# Variants of a minibinder against a Ysc84 domain protein

Target, a Ysc84 actin-binding domain-containing protein from Pseudomonadota: MKAQPGNTRRLLMPTILGAALGLAACAGQPTRDETQARVDAAKVTLDNFVRDPDMTWFRQHVGQARAVLISPQIVQAGFIVGGSGGSAVLIARRDNAWAGPAFYRIAAGSVGLQAGAQASEMVALVMTEKGLNSLLSTTFKLGADVSVAAGPVGAGTGAPLNADMLVYTRSKGLYGGLNLDGTVISVDDGRNHAYYGVGTTPVDILVTRSVSNPHGQTLARVASNAVSGDPGDQ

Starting binder, 78 residues: SEEKERFKKRLAEIKAKRLETGDWDKYAEQLDKFFDDLEKFPYADALEMLEGNPAVIAMYAGVQGMSLEELKEKARKQ

This is the structural model for those sequences.
């Protein structure tokens, strides 16, 4: 019969408890699983735009984009002081190869005349090198640092291609498109680090391509198929 | 706590400056930074800091890539 000294089990328990406290202190930190879910949602969103019958111009011109910014959900909320918040991923094209995703945060302000909240899917075609280079910065503003326009939807026009970014939205609610003026787009370091490793930047992901994640290949394939046009190609 | 009160005051100042100046670009920059800083906290603490600001809570759910109901559920489980 041995009455165990309480300290032997307590020493093991404090060690385990210390590790558990560390996990609790990181409860708000992004995980790899959460970042993978965002990439999966972006894949669905891009596919939704590619398959949308109203998005003929988008399908015809996605092959000319240098990058595609994809937000599965931007939430617009309107009270006295309102705005938008969302997450996004960016994939960039070089020589018919897609790199990414890189993770971003979206925030915008608006005058709050609407009640309630609305969510939209968004895809932006980055048409210029200037537009792509701005997304490599920590933070930038639409309309100030780069030009932005609503993307044309119909077929057969010589649509204005002088904007750096062409924005498309699909809304399920009562609101029409997004208010893009004053929108801030920022690098989401936490999610880039969770998906690729500590210290990873959009340059590492999109330009030098010194890091990659095989999980992101499914999104790259959707983008490649959109360029080659499985349905409606040519 | 004292940190939660600082965040509540910071949000109130961001909203007050927006109303006073009408500078939507500065408001968006301040809100973006505020959301980035808020991510350092568990969801339950973040929602307490945002209490009384339903539009901001909804925008933060968007930043987190989830519905408002999902955000509230995750906060309840913490």

The site lies mostly on target strands rich in small residues, around V81 to S87 and A107 to V111, with V184 nearby. The target's R38, R105, K141 and R191 supply positive charge. The binder meets this surface mainly through helices 2 and 4. All structures and binding effects here are computed, and only experiments could confirm them.

## 1. G to H at position 62

The binder's G62, in helix 4, makes a backbone hydrogen bond with target S87. Here's what the swap does: it sharply lowers predicted affinity. No reliable bound arrangement emerges, perhaps because such a close backbone approach leaves no room for a side chain. The starting design remains the current lead.

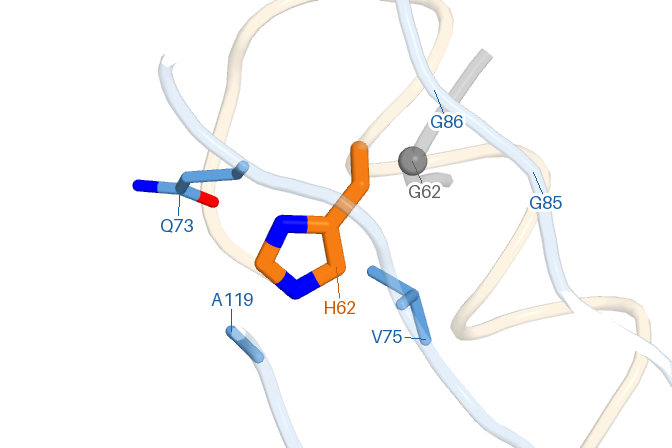
G to H at position 62, with the old residue in gray, the new in orange, and target Q73, V75, G85 and G86 in blue. These views use one predicted model apiece and draw its polar contacts as dashes; only those that persist from model to model count as bonds in the text.

## 2. R to D at position 18

The binder's R18, in helix 1, only grazes target V81, S110 and V111. Once aspartate is introduced, the modelled interaction strengthens, and the swap is carried forward. D18 makes no lasting contact, so the benefit may come from a better charge match with the basic site.

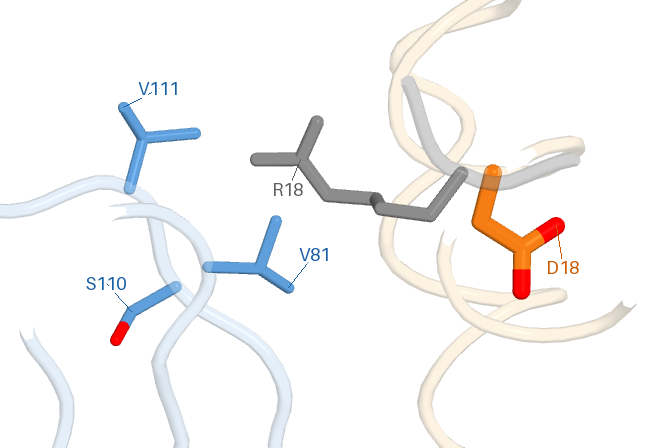
R to D at position 18, with target V81, S110 and V111.

## 3. W to Y at position 24, A to V at position 28

In binder helix 2, W24 rests on target G109, S110 and V111, and A28 on target A108 and V184. With both swaps, the binder is predicted to bind far less avidly, and neither is kept. No dependable docking is found. A smaller ring or a branched valine could disturb the helix's fit, but their effects cannot be separated.

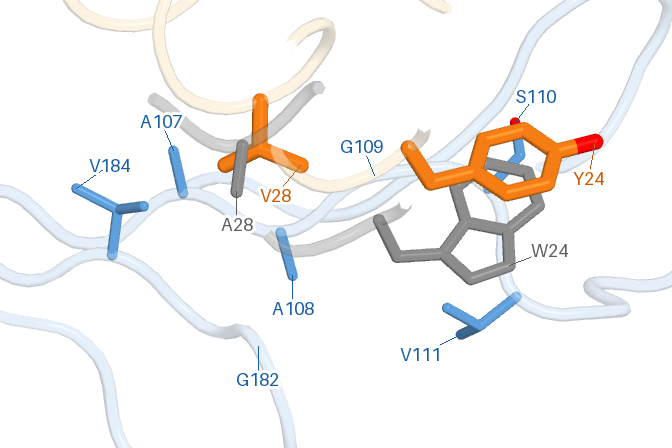
W to Y at position 24 and A to V at position 28, with target A107 to V111 and V184.

## 4. P to V at position 42, M to Y at position 59

The binder's loop residue P42 brushes target A24 and G28, while M59 in helix 4 lies against target G83 and S84. The pair greatly lowers computed affinity and is dropped. V42 has no stable contact, and Y59 sits over target G85 and A107. The binder shifts, and helix 2 loses packing against target A108, G109 and K141. The rigid ring may fit less well than methionine, though neither swap is tested alone.

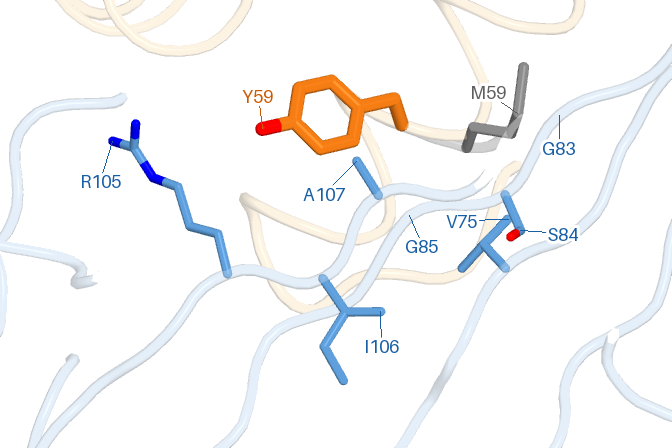
M to Y at position 59, with target G83, S84, G85 and A107.

## 5. L to V at position 68

The binder's L68, in helix 5, has no consistent target contact in the current lead. Once valine is introduced, the predicted interaction stays about the same. V68 also stays clear of the target, which probably explains the tolerance. Leucine is retained.

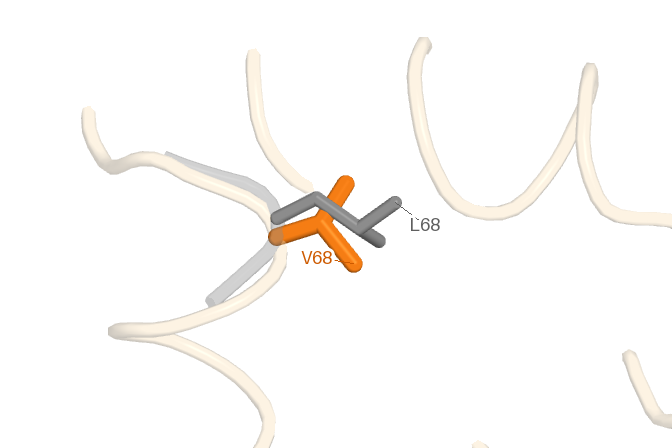
L to V at position 68, with no target residue near enough to draw.

## 6. Y to W at position 27, D to G at position 36

In binder helix 2, Y27 touches target V81 and G109, and D36 forms a salt bridge with target R105. With these swaps, the binder is expected to bind much as before, so the current lead stands. W27 hydrogen-bonds to the backbone of target G82. G36 gives up the bridge, but binder E39 now pairs with R105, so gains and losses may cancel.

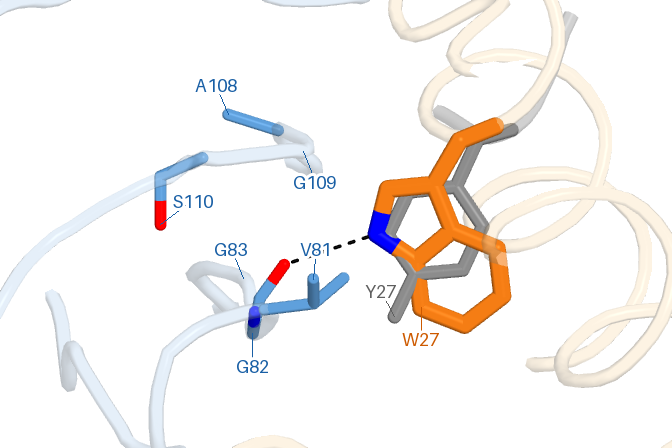
Y to W at position 27, with target V81, G82 and G109.

## 7. Q to E at position 64

The binder's Q64, in helix 4, hydrogen-bonds to target R191 and, through its backbone, to target R38. This swap lowers predicted affinity and is set aside. E64 forms a salt bridge with R191, but the R38 bond disappears and the binder shifts. The new charge pair apparently fails to repay that disruption.

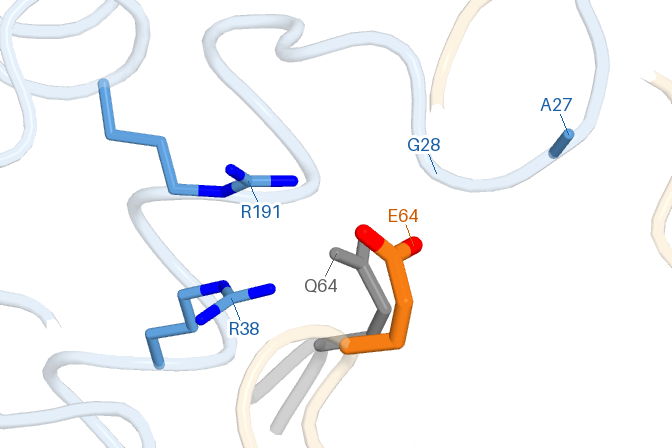
Q to E at position 64, with target R38 and R191.

## 8. A to V at position 55

The binder's A55, in helix 4, sits against target A77. Once valine is in place, the modelled interaction persists largely unaltered. V55 also reaches target G78 and G82, while binder E29 loses its packing against target K141, possibly an even trade. Alanine stays.

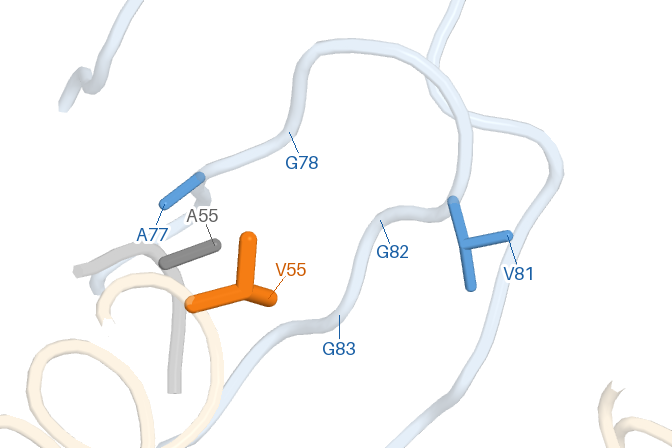
A to V at position 55, with target A77, G78 and G82.

## 9. Q to K at position 64

The binder's Q64 bonds to target R38 and R191. With lysine, the binder may well bind just as before, by prediction, and the current lead is unchanged. K64 preserves the backbone bond to R38 and adds a hydrogen bond to the backbone of target G28, which may offset repulsion from R191.

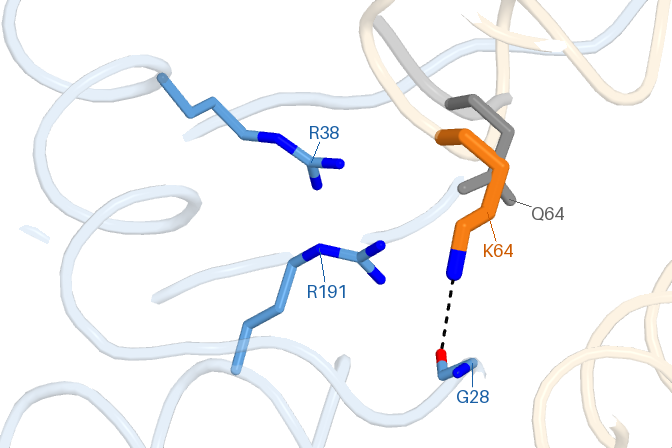
Q to K at position 64, with target G28, R38 and R191.

## 10. D to F at position 32

The binder's D32, in helix 2, has a salt bridge with target R105, packing with V184 and a hydrogen bond to S186. Here's what phenylalanine does: it raises predicted affinity, and this variant becomes the current lead. F32 lies across target R105, I106, A107 and S186. The binder shifts, moving its W24 from target S110 and V111 to A107 and A108, and its D25 pairs with target K141. Covering this strand surface with a nonpolar ring seems worth more than the lost polar bonds.

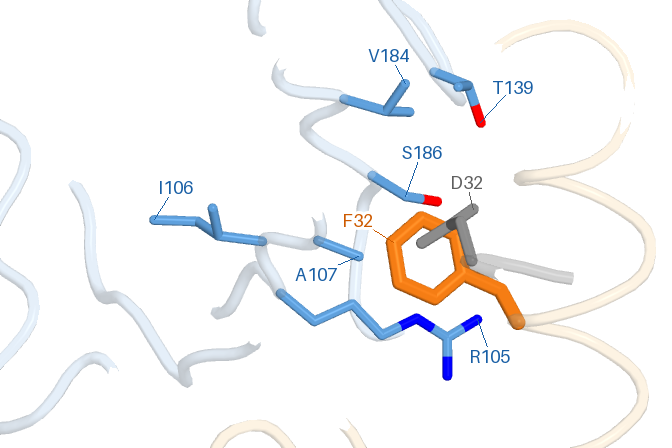
D to F at position 32, with target R105, I106, A107, V184 and S186.

## 11. Y to I at position 43

The binder's Y43, in helix 3, leans on target A27 and G28 and hydrogen-bonds to the A27 backbone. Once isoleucine is introduced, the computed interaction is essentially unchanged. I43 loses those contacts, and binder E39 loses some with the same target loop, suggesting that they contribute little. The swap is not kept.

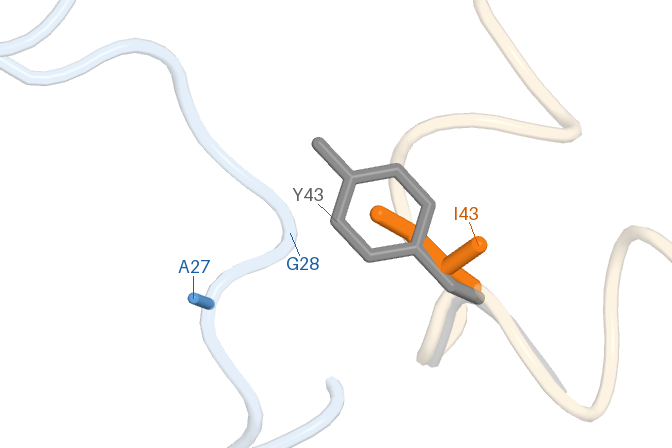
Y to I at position 43, with target A27 and G28.

## 12. Q to W at position 64

In the current lead, Q64 holds target R38 through a backbone hydrogen bond. With tryptophan, the binder is predicted to bind far less avidly, so glutamine stays. W64 retains that bond and presses against target R191, while binder E39 and Y43 lose contacts with target Q29 and G28. Similar losses are harmless in variant 11, so crowding by the large ring may be the greater problem.

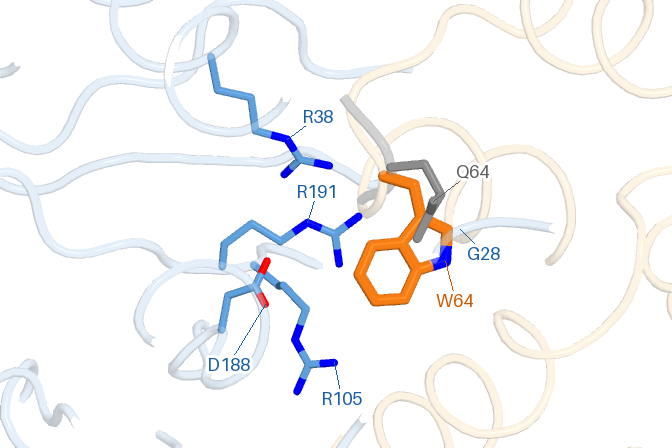
Q to W at position 64, with target G28, R38 and R191.

## 13. F to Y at position 32, E to Q at position 39

The binder's F32 covers target R105 to A107 and S186. Its helix 2 neighbor E39 contacts target G28 and Q29 and forms a salt bridge with R191. Together the swaps lower modelled affinity steeply, and both are dropped. Y32 adds hydrogen bonds to the target backbone at R105, A107 and V184, while Q39 trades the bridge for a hydrogen bond. The cost could lie in burying a hydroxyl, losing the charge, or both.

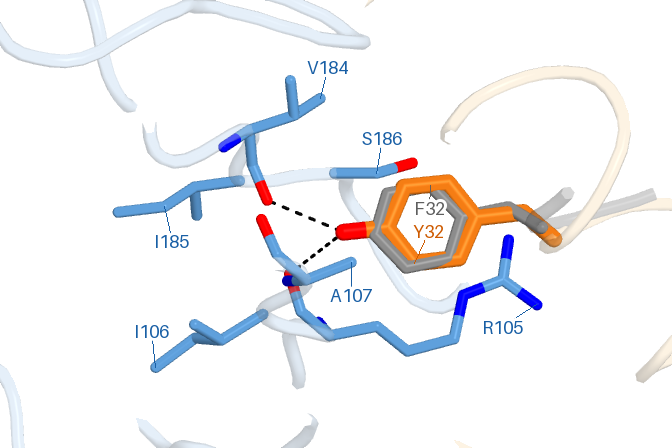
F to Y at position 32, with target R105, A107, V184 and S186.

## 14. E to H at position 39, A to M at position 55

The binder's E39 engages target G28, Q29 and R191, and its A55 now rests on target G82. Once both swaps are introduced, the predicted interaction weakens greatly, and the current lead stands. H39 contacts G28 but loses R191, M55 spreads over G82 and G83, and the binder shifts. Lost charge pairing and added bulk are both plausible causes.

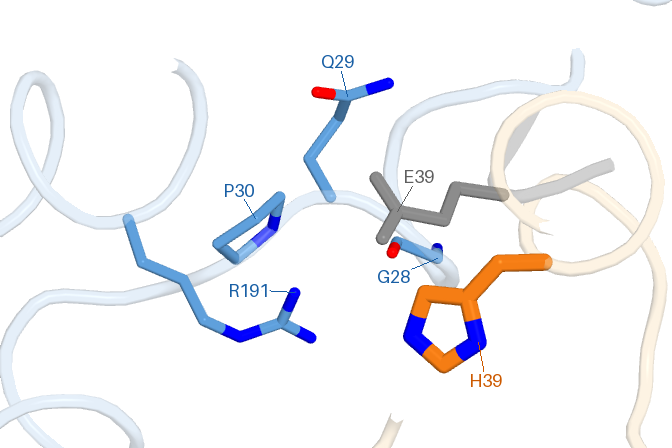
E to H at position 39, with target G28, Q29, P30 and R191.

## 15. E to H at position 39

Here only the binder's E39, the partner of target R191, changes. With histidine alone, the binder is expected to bind less avidly, so glutamate is retained. H39 merely skims target A27, consistent with the salt bridge mattering. The loss is smaller than in variant 14, suggesting that M55 adds harm there.

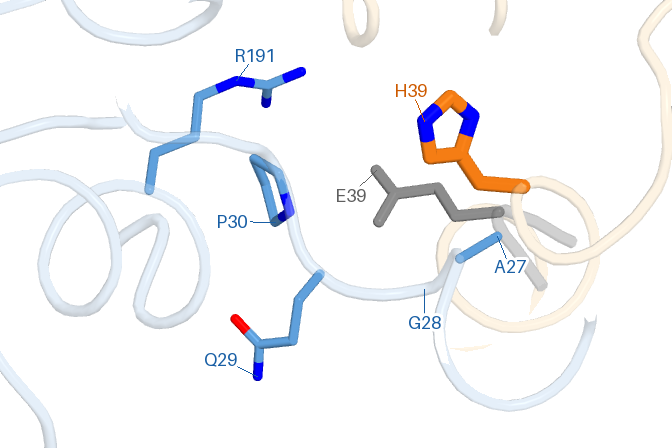
E to H at position 39, with target A27, G28, Q29 and R191.

## 16. A to E at position 28

The binder's A28 touches target V184. This swap lowers computed affinity and is discarded. E28 still meets V184, but binder W24 loses target A107 and A108. A carboxylate is probably costly to strip of water against this nonpolar patch.

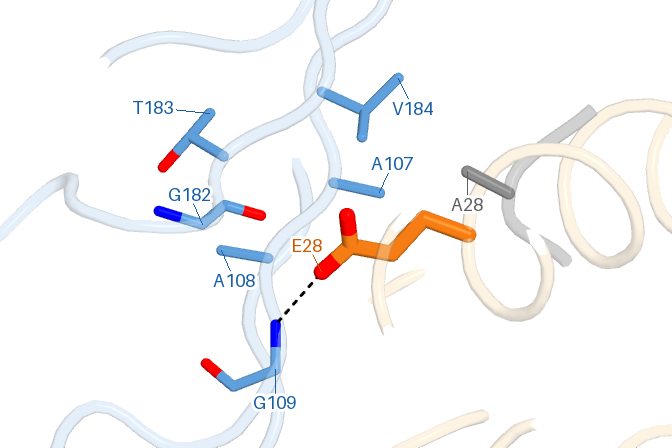
A to E at position 28, with target A107, A108 and V184.

## 17. K to Y at position 40

The binder's K40, in helix 2, has only glancing contact with target G22, A24, C26 and Q29. Once tyrosine is introduced, the modelled interaction holds about level. Y40 settles against Q29, a contact that seems to add little. The current lead keeps lysine.

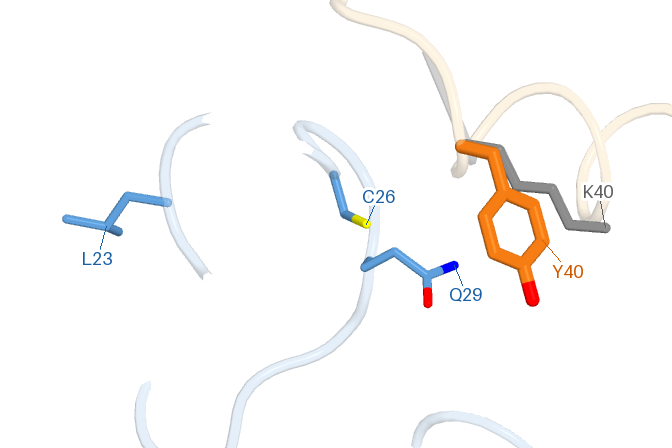
K to Y at position 40, with target L23, C26 and Q29.

## 18. A to L at position 28, Q to E at position 78

The binder's A28 meets target V184, and its terminal Q78 grazes target A27. With these swaps, the binder is predicted to bind more avidly, and both are kept. L28 covers target A107, A108 and V184, taking over the first two from binder W24. Binder F32 gains target V184, and binder E29 gains target T139. E78 has no lasting contact, so fuller nonpolar packing is a plausible reason, though the added negative charge may also help.

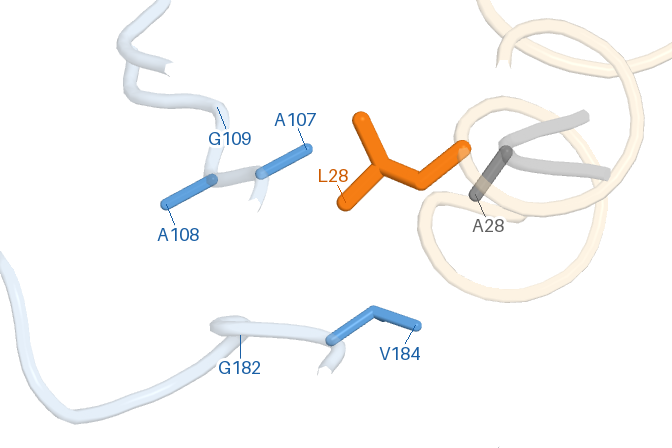
A to L at position 28, with target A107, A108 and V184.

## The best design and what the target wants

The best design carries R to D at position 18, A to L at position 28, D to F at position 32 and Q to E at position 78. Its predicted binding is far better than that of the start, and its interface is modelled with confidence.

Final sequence: SEEKERFKKRLAEIKAKDLETGDWDKYLEQLFKFFDDLEKFPYADALEMLEGNPAVIAMYAGVQGMSLEELKEKARKE

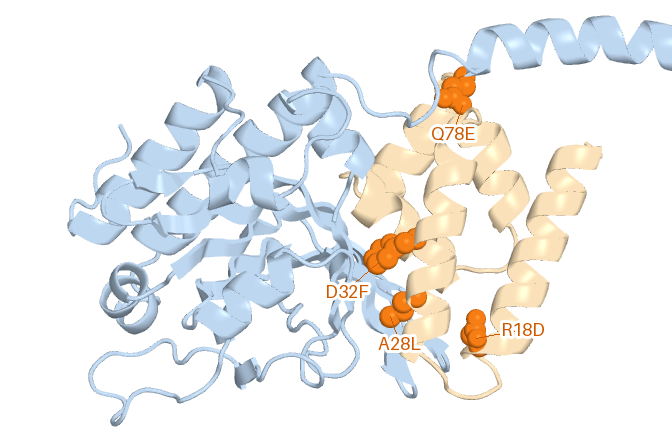
The final complex, with the target in pale blue, the binder in pale orange and the side chains that differ from the start as orange spheres.

The predictions favor a nonpolar center on binder helix 2, with phenylalanine at 32 and probably leucine at 28 covering the target around A107 and V184. Acidic binder residues flank it: D25 pairs with target K141, D36 with R105, and E39 with R191. Of these, E39 has the clearest support, while D36 can be lost in one paired swap. Aspartate is also favored over arginine at 18, without direct contact.

On binder helix 4, the predictions favor a close fit to the target's glycine-rich strand: glycine at 62, alanine or valine at 55, and probably methionine at 59. Glutamine or lysine suits position 64, where both preserve the backbone bond to target R38. Binder positions 40, 43 and 68 tolerate the swaps tried.

The predictions argue against histidine at 39 or 62, glutamate at 28 or 64, tryptophan at 64, and probably methionine at 55. Tyrosine at 24, 32 or 59, valine at 28 or 42, and glutamine at 39 call for caution, although each is seen only in a pair that fares poorly.